# Editing a minibinder against amicyanin

The target is amicyanin from Azospirillaceae: MRSFIHAARVAAVLFCALAGQAQAETVEIRIDNFTFSPAEVRVAPGTTIVWINADDIPHAVAANDKSFRSKVLDTEEKYSRTVAGPGTIDYFCSLHPHMTGRIIVDGNGSGGAGGH

The starting binder has 65 residues: MYLYDKKEKILFARDKETGVFIVDPNTGEVLEQISEDEFLDYVEKNGGFETFKNKEEALKFVKSQ

This is the structural model for those sequences.
Amino acid sequence: MRSFIHAARVAAVLFCALAGQAQAETVEIRIDNFTFSPAEVRVAPGTTIVWINADDIPHAVAANDKSFRSKVLDTEEKYSRTVAGPGTIDYFCSLHPHMTGRIIVDGNGSGGAGGH
Amino acid sequence: MYLYDKKEKILFARDKETGVFIVDPNTGEVLEQISEDEFLDYVEKNGGFETFKNKEEALKFVKSQ
Repeated sequence: MRSFIHAARVAAVLFCALAGQAQAETVEIRIDNFTFSPAEVRVAPGTTIVWINADDIPHAVAANDKSFRSKVLDTEEKYSRTVAGPGTIDYFCSLHPHMTGRIIVDGNGSGGAGGH
Repeated sequence: MYLYDKKEKILFARDKETGVFIVDPNTGEVLEQISEDEFLDYVEKNGGFETFKNKEEALKFVKSQ
């Protein structure tokens, strides 16, 4: 009757593994033709955002509140950032301020996402 | 790449290999070299730039002002 303790431990390990899977999520934002695509994304906490410059001129990524910025990104260069806290991140291209984007980080990423 | 600040009438030239320069907006003559960090600090603070792929297009735009 006491063998169920091992089964319970195995189940707990599997639950942790599922939570870890959510931490590996990556969302790509393409920079092309003076546009961030998608212009708005909704993500769980722990998601890694990867910007890729697919345009033939340089661009950059900067948060409106100045919490982060990339270097100047030439064609095919990337910038990545893992988002942690809940909230909305508005950003723009420093070089072309009409180019704007938004990341909505959900505040309730509990369970599979582990977004506490 | 060329970036023009219409408000302050400053033209920037950025080259991947040689860096960032302030250039004369009427002639395209290089006036000064600045760091990428100084450039990014400037553009984020001021905002609102016109972008051109090459010098010819930038100077043409300036002339049309």

The site is mostly loops. On the binder's first helix, D37, D41 and E44 form salt bridges with target R69, while E36, F39, L40 and V43 cover target V72, S94 and L95. Binder M1 lies against target P58 and L95, R14 pairs with target D74, and T51 and K53 reach target H96 and D56, respectively.

All structures and binding outcomes here come from computation, not experiment. Each mutant is made from the parent sequence, meaning the best binder so far, and its edits carry forward only if it is predicted to bind better.

## 1. L3V, E8N

L3, on the first strand, touches target L95; loop residue E8 has no lasting contact. In what direction, if any, would L3V and E8N move binding?

Prediction: Sharply upward, and this mutant becomes the parent sequence. Neither new residue holds a contact with the target, and T51 loses its hydrogen bond to target H96, so the contacts do not explain the gain.

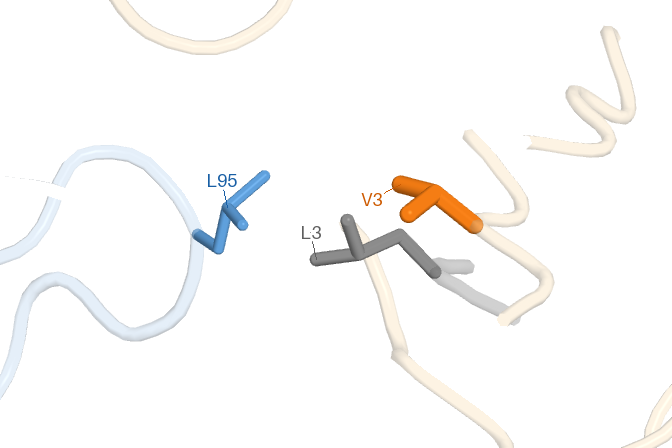
L3V beside target L95, with the old side chain gray, the new one orange and the target blue. In every panel, a dashed line is a polar contact in that particular model; a bond that most other predictions lack is treated as absent in the text.

## 2. E44K, F49H

E44 pairs with target R69, touches target F92 and hydrogen-bonds to target S94. F49, on the fifth strand, meets target L95 and P97. Do E44K and F49H improve binding?

Prediction: No, modelled binding is far worse. The mutant cannot be placed reliably. Lysine probably repels target R69, and histidine may suit the nonpolar patch less well.

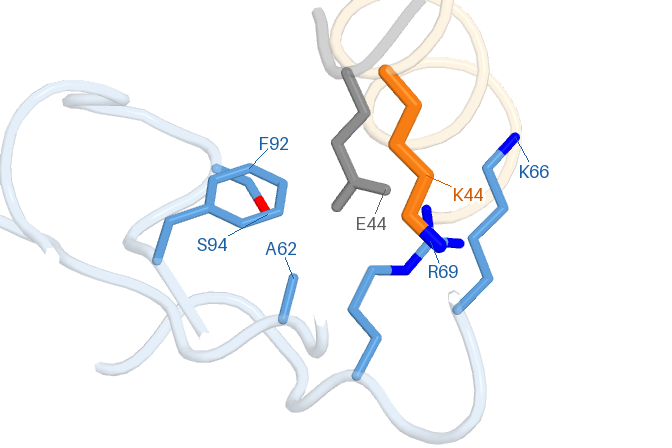
E44K overlaid on the parent's pose, near target R69, F92 and S94.

## 3. M1F, E17K, V43F, F49W

M1 touches target P58 and L95, V43 target S94, and F49 target L95 and P97; E17 has no stable contact. Assume M1F, E17K, V43F and F49W are introduced. Is binding predicted to drop?

Prediction: Yes, steeply. F1 keeps only target P58, and F43 just grazes target S94 and L95. W49 retains both partners and L40 gains target L95, but the larger rings may fit poorly overall.

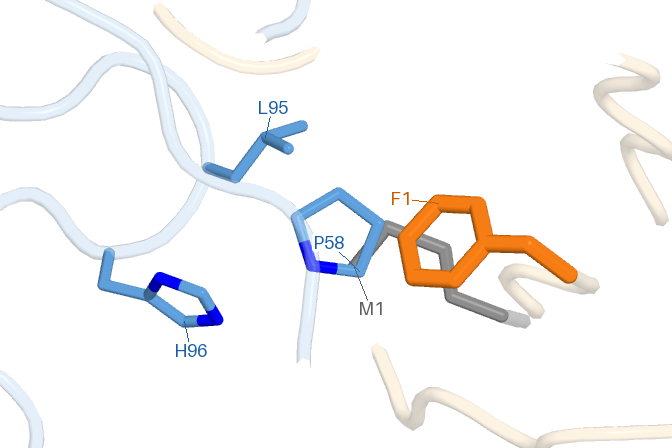
M1F with target P58, L95 and H96.

## 4. E36Y, D37K, V43L, E44N

Along the helix, E36 hydrogen-bonds to the backbone of target V72, D37 and E44 pair with target R69, and V43 meets target S94. Which way, if any, would E36Y, D37K, V43L and E44N move binding?

Prediction: Far downward, with no dependable binding mode. Removing two acids and putting a positive charge near target R69 is a likely cause.

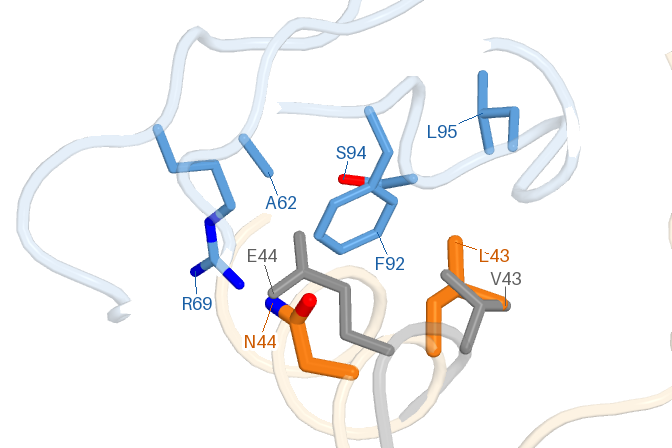
E44N and V43L overlaid on the parent's pose, near target R69, S94 and L95.

## 5. R14K, E36N, L40N, K53Q

R14, E36 and L40 all touch target V72. R14 also pairs with target D74, and K53 rests against target I57. Do R14K, E36N, L40N and K53Q strengthen binding?

Prediction: No, expected binding is much weaker, and the binder's placement is uncertain. Lysine keeps the charge at 14, but the short, polar asparagines may leave target V72 poorly covered.

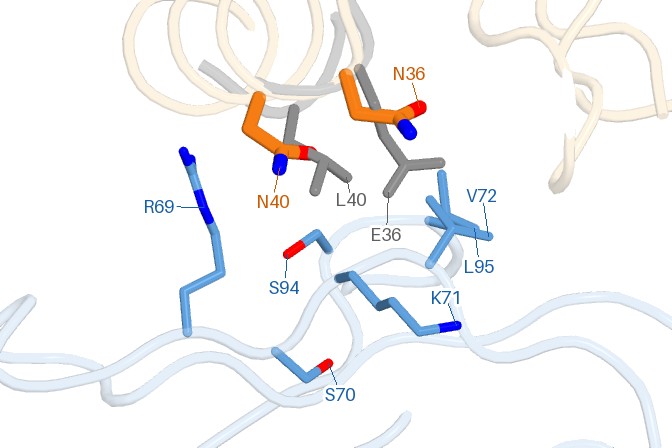
L40N and E36N overlaid on the parent's pose, near target R69 and V72.

## 6. L40A, V43S, T51Y, K53T

L40 lies against target R69 and V72, while V43, T51 and K53 touch target S94, H96 and I57, respectively. With L40A, V43S, T51Y and K53T, is binding predicted to fall?

Prediction: Yes, a long way. No convincing complex emerges. Shrinking two helix side chains plausibly removes nonpolar surface needed for a close fit.

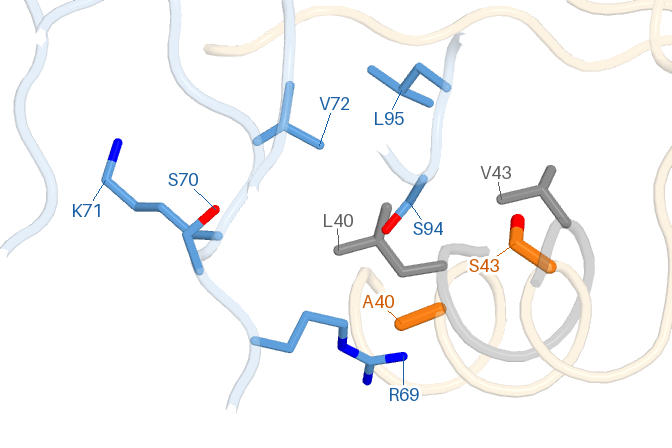
L40A and V43S overlaid on the parent's pose, near target R69, V72 and S94.

## 7. D37K, E44S

Both helix acids form salt bridges with target R69. In what direction, if any, would D37K and E44S move binding?

Prediction: Strongly downward, leaving the pose unresolved. Serine is short and neutral and lysine is positive, so the remaining D41 probably cannot hold target R69 in this setting.

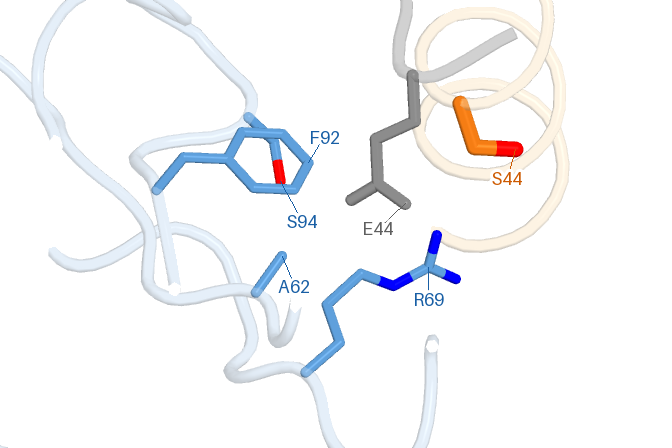
E44S overlaid on the parent's pose, near target R69, F92 and S94.

## 8. R14L, D41Y

R14, on the second strand, pairs with target D74, and helix residue D41 with target R69. Do R14L and D41Y make the binder bind better?

Prediction: No, it is computed to bind far worse, without a settled orientation. Neither replacement can form a salt bridge, and their nonpolar surface apparently fails to compensate.

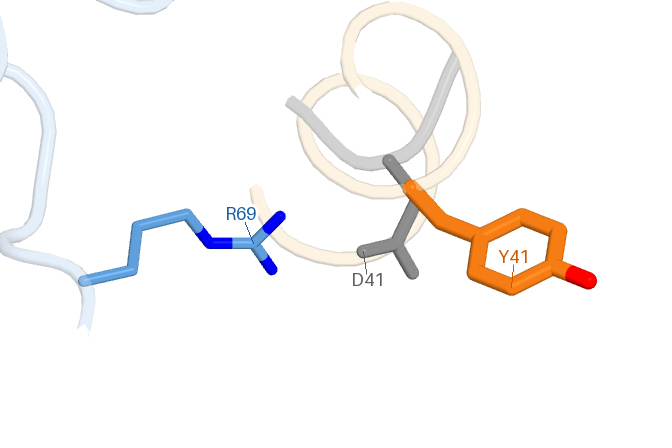
D41Y overlaid on the parent's pose, beside target R69.

## 9. E36Y, T51Y

E36 touches target V72 and hydrogen-bonds to its backbone; T51, on the fifth strand, touches target H96. Assume E36Y and T51Y are introduced. Is binding expected to drop?

Prediction: Yes, greatly. The binder has no trustworthy placement. Either ring could crowd its neighbors, and Y36 may be unable to reproduce the backbone bond.

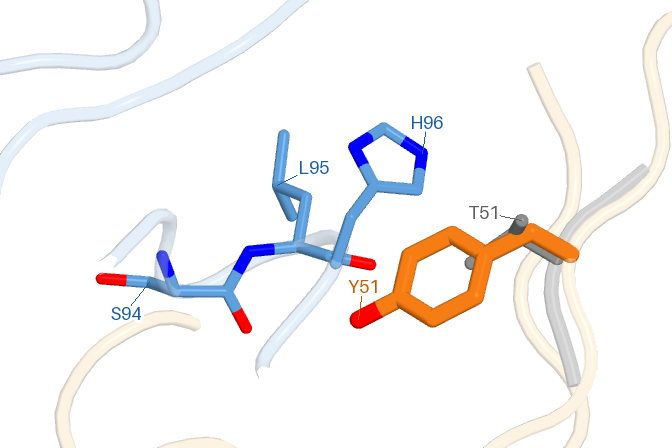
T51Y overlaid on the parent's pose, near target S94, L95 and H96.

## 10. R14S, L40T

R14 contacts target V72 and D74, and L40 target R69 and V72. Which way, if any, would R14S and L40T shift binding?

Prediction: Far downward. S14 only brushes target D74, and T40 meets target R69 and K71. M1 trades target L95 for target V72 and D74, while V3 picks up target L95. K16 loses target D74, and E36 its backbone bond. Both smaller side chains let go of target V72, which may unsettle the whole interface.

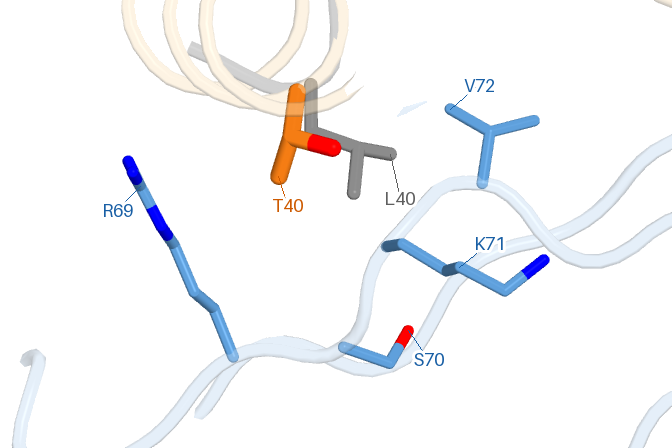
L40T near target R69, K71 and V72, with the old binder overlaid on the new pose.

## 11. R14F, L40H, E44Q, F49L

R14 and L40 share target V72, E44 pairs with target R69, and F49 covers target L95 and P97. Do R14F, L40H, E44Q and F49L improve binding?

Prediction: No, modelled binding falls heavily, and no clear pose remains. Glutamine lacks the charge for a salt bridge, and histidine may be too polar beside target V72.

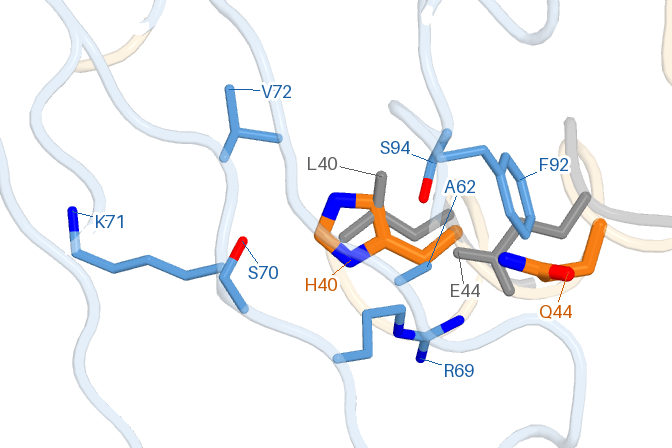
L40H and E44Q overlaid on the parent's pose, near target R69, V72 and S94.

## 12. K16R, D41T, V43L, F49Y

Loop residue K16 touches target D74, D41 pairs with target R69, and V43 and F49 line target S94, L95 and P97. Given K16R, D41T, V43L and F49Y, is binding predicted to drop?

Prediction: Yes, sharply, and the complex becomes uncertain. Three edits are fairly conservative, which casts suspicion on losing the D41 charge without isolating it.

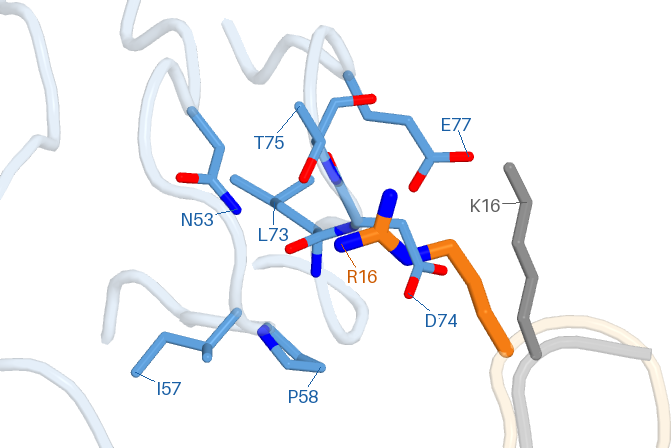
K16R overlaid on the parent's pose, near target D74 and E77.

## 13. E36Y, D41P, V43M, F49H

E36 contacts target V72, D41 target R69, V43 target S94, and F49 target L95 and P97. In what direction, if any, would E36Y, D41P, V43M and F49H move binding?

Prediction: Steeply downward, with no reliable arrangement. Proline removes an acid and, lacking a backbone NH, may also distort the helix.

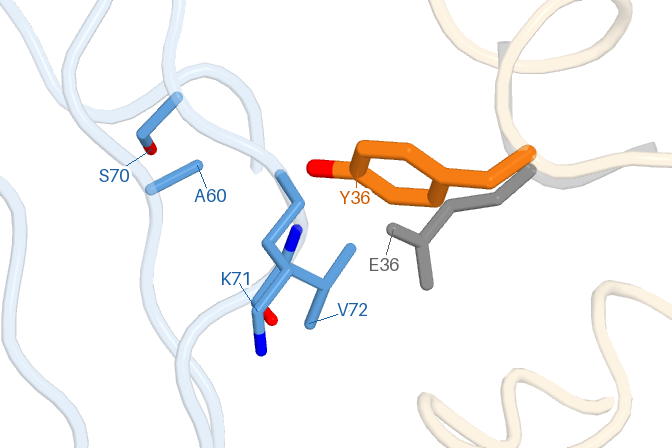
E36Y overlaid on the parent's pose, near target K71 and V72.

## 14. K16Q, E44F, F49W, K53A

K16 and K53 touch target D74 and I57, respectively. E44 engages target R69, F92 and S94, and F49 target L95 and P97. Do K16Q, E44F, F49W and K53A help binding?

Prediction: No, expected binding is far poorer and the pose is in doubt. Phenylalanine at 44 can supply neither the salt bridge nor the hydrogen bond, which probably contributes.

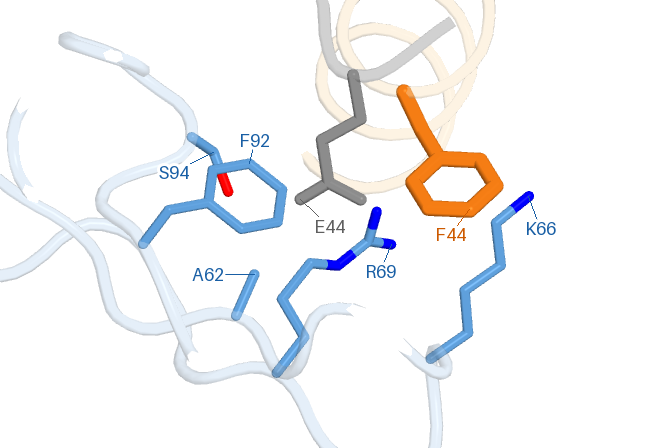
E44F overlaid on the parent's pose, near target R69, F92 and S94.

## 15. R14W, G28A, G48N, F49I

R14 touches target V72 and pairs with target D74; F49 meets target L95 and P97. Neither loop glycine has a lasting contact. Assume R14W, G28A, G48N and F49I are introduced. Is binding predicted to drop?

Prediction: No, it is predicted to rise, and this mutant becomes the parent sequence. W14 spans target P58, V72 and D74, while I49 keeps only target L95. T51 regains its hydrogen bond to target H96, and K53 leaves target I57. The broad indole ring may more than repay the lost salt bridge, though any of the four edits could contribute.

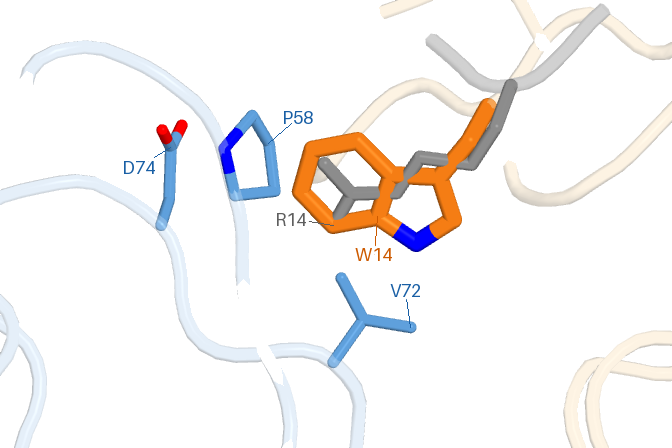
R14W with target P58, V72 and D74.

## 16. M1Y, E44Q

M1 rests on target P58 and L95, and E44 still engages target R69, F92 and S94. Which way, if any, would M1Y and E44Q move binding?

Prediction: Far downward, without a credible pose. Glutamine keeps roughly the shape of glutamate, suggesting that the charge matters, but a rigid ring at position 1 could also be responsible.

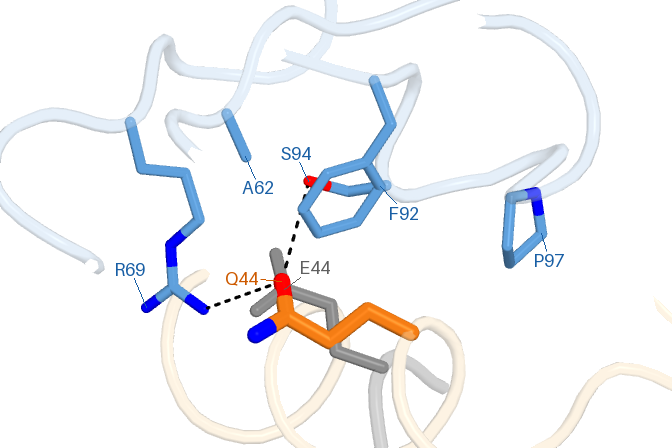
E44Q with target R69, F92 and S94.

## 17. W14Y, L31I, V43L, I49W

W14 covers target P58, V72 and D74, V43 target S94, and I49 target L95; strand residue L31 has no stable contact. Do W14Y, L31I, V43L and I49W improve binding?

Prediction: No, computed binding is much worse. Y14 loses target D74, and L43 only skims target S94 and L95. W49 adds target P97 and K53 recovers target I57, but these gains apparently cannot offset a looser fit elsewhere.

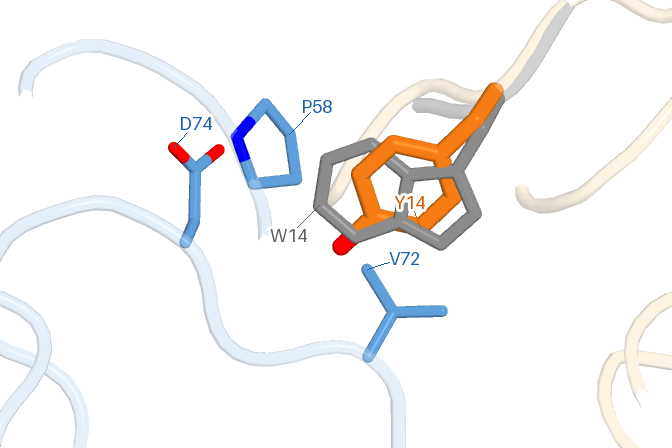
W14Y with target P58, V72 and D74.

## 18. W14L, K16N, D37T, K53V

W14 lies across target P58, V72 and D74. In this parent sequence, K16, D37 and K53 form salt bridges with target E77, R69 and D56, respectively. With W14L, K16N, D37T and K53V, is binding expected to fall?

Prediction: Yes, by a wide margin. No well-defined complex results, plausibly because the charge pairs disappear along with the broad ring.

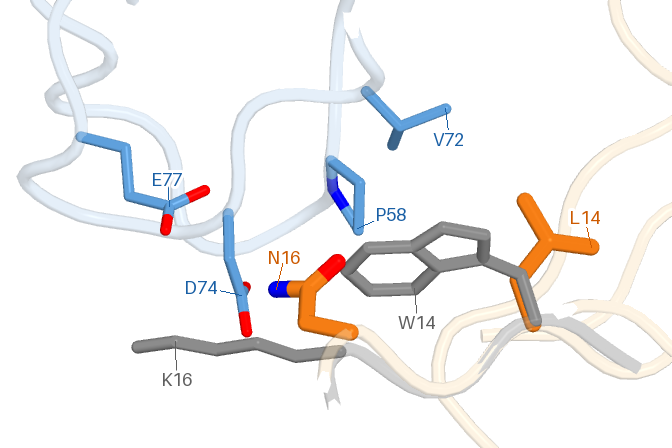
W14L and K16N overlaid on the parent's pose, near target P58, V72, D74 and E77.

## 19. K16Q, E36D, V43R, K53A

K16 pairs with target E77 and K53 with target D56. E36 bonds to the backbone of target V72, and V43 touches target S94. In what direction, if any, would K16Q, E36D, V43R and K53A move binding?

Prediction: Strongly downward, and the placement is unreliable. Beyond the loss of both lysines, aspartate may be too short for the backbone bond and arginine too bulky at 43.

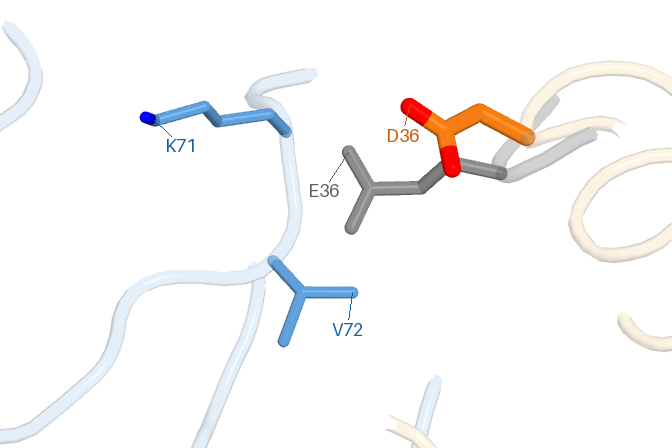
E36D overlaid on the parent's pose, near target K71 and V72.

## What the target wants

Mutant 15 is the best design, predicted to bind far better than the start through a confidently modelled interface. It carries L3V, E8N, R14W, G28A, G48N and F49I: MYVYDKKNKILFAWDKETGVFIVDPNTAEVLEQISEDEFLDYVEKNGNIETFKNKEEALKFVKSQ

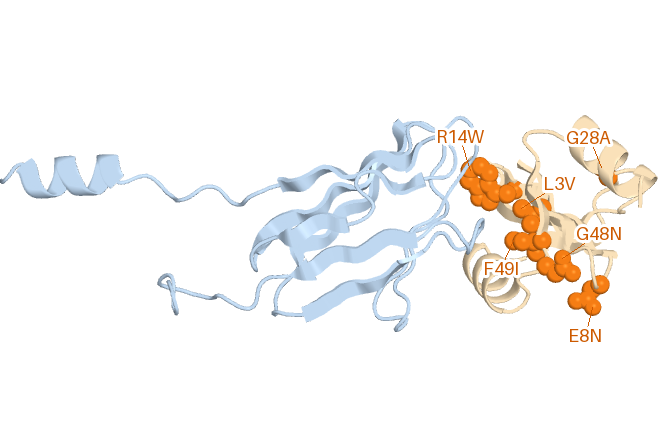
The final complex, with the target pale blue, the binder pale orange and side chains that differ from the start as orange spheres.

The predictions favor an acidic helix face, with D37, D41 and E44 around target R69. They also favor polar groups placed for hydrogen bonds: E44 to target S94, E36 to the backbone of target V72, and T51 to target H96. Loop lysines at 16 and 53 complement target E77 and D56.

Nonpolar side chains complete the favored interface: a broad tryptophan at 14 over target P58 and V72, leucine at 40 against target V72, a compact valine at 43 beside target S94, and M1, F39 and I49 around target L95.

The predictions argue against neutralizing or reversing the helix acids, making position 40 small or polar, enlarging 43, or putting aromatic rings at 1, 36 or 51. Every mutant combines several edits, so these preferences for individual positions remain inferences.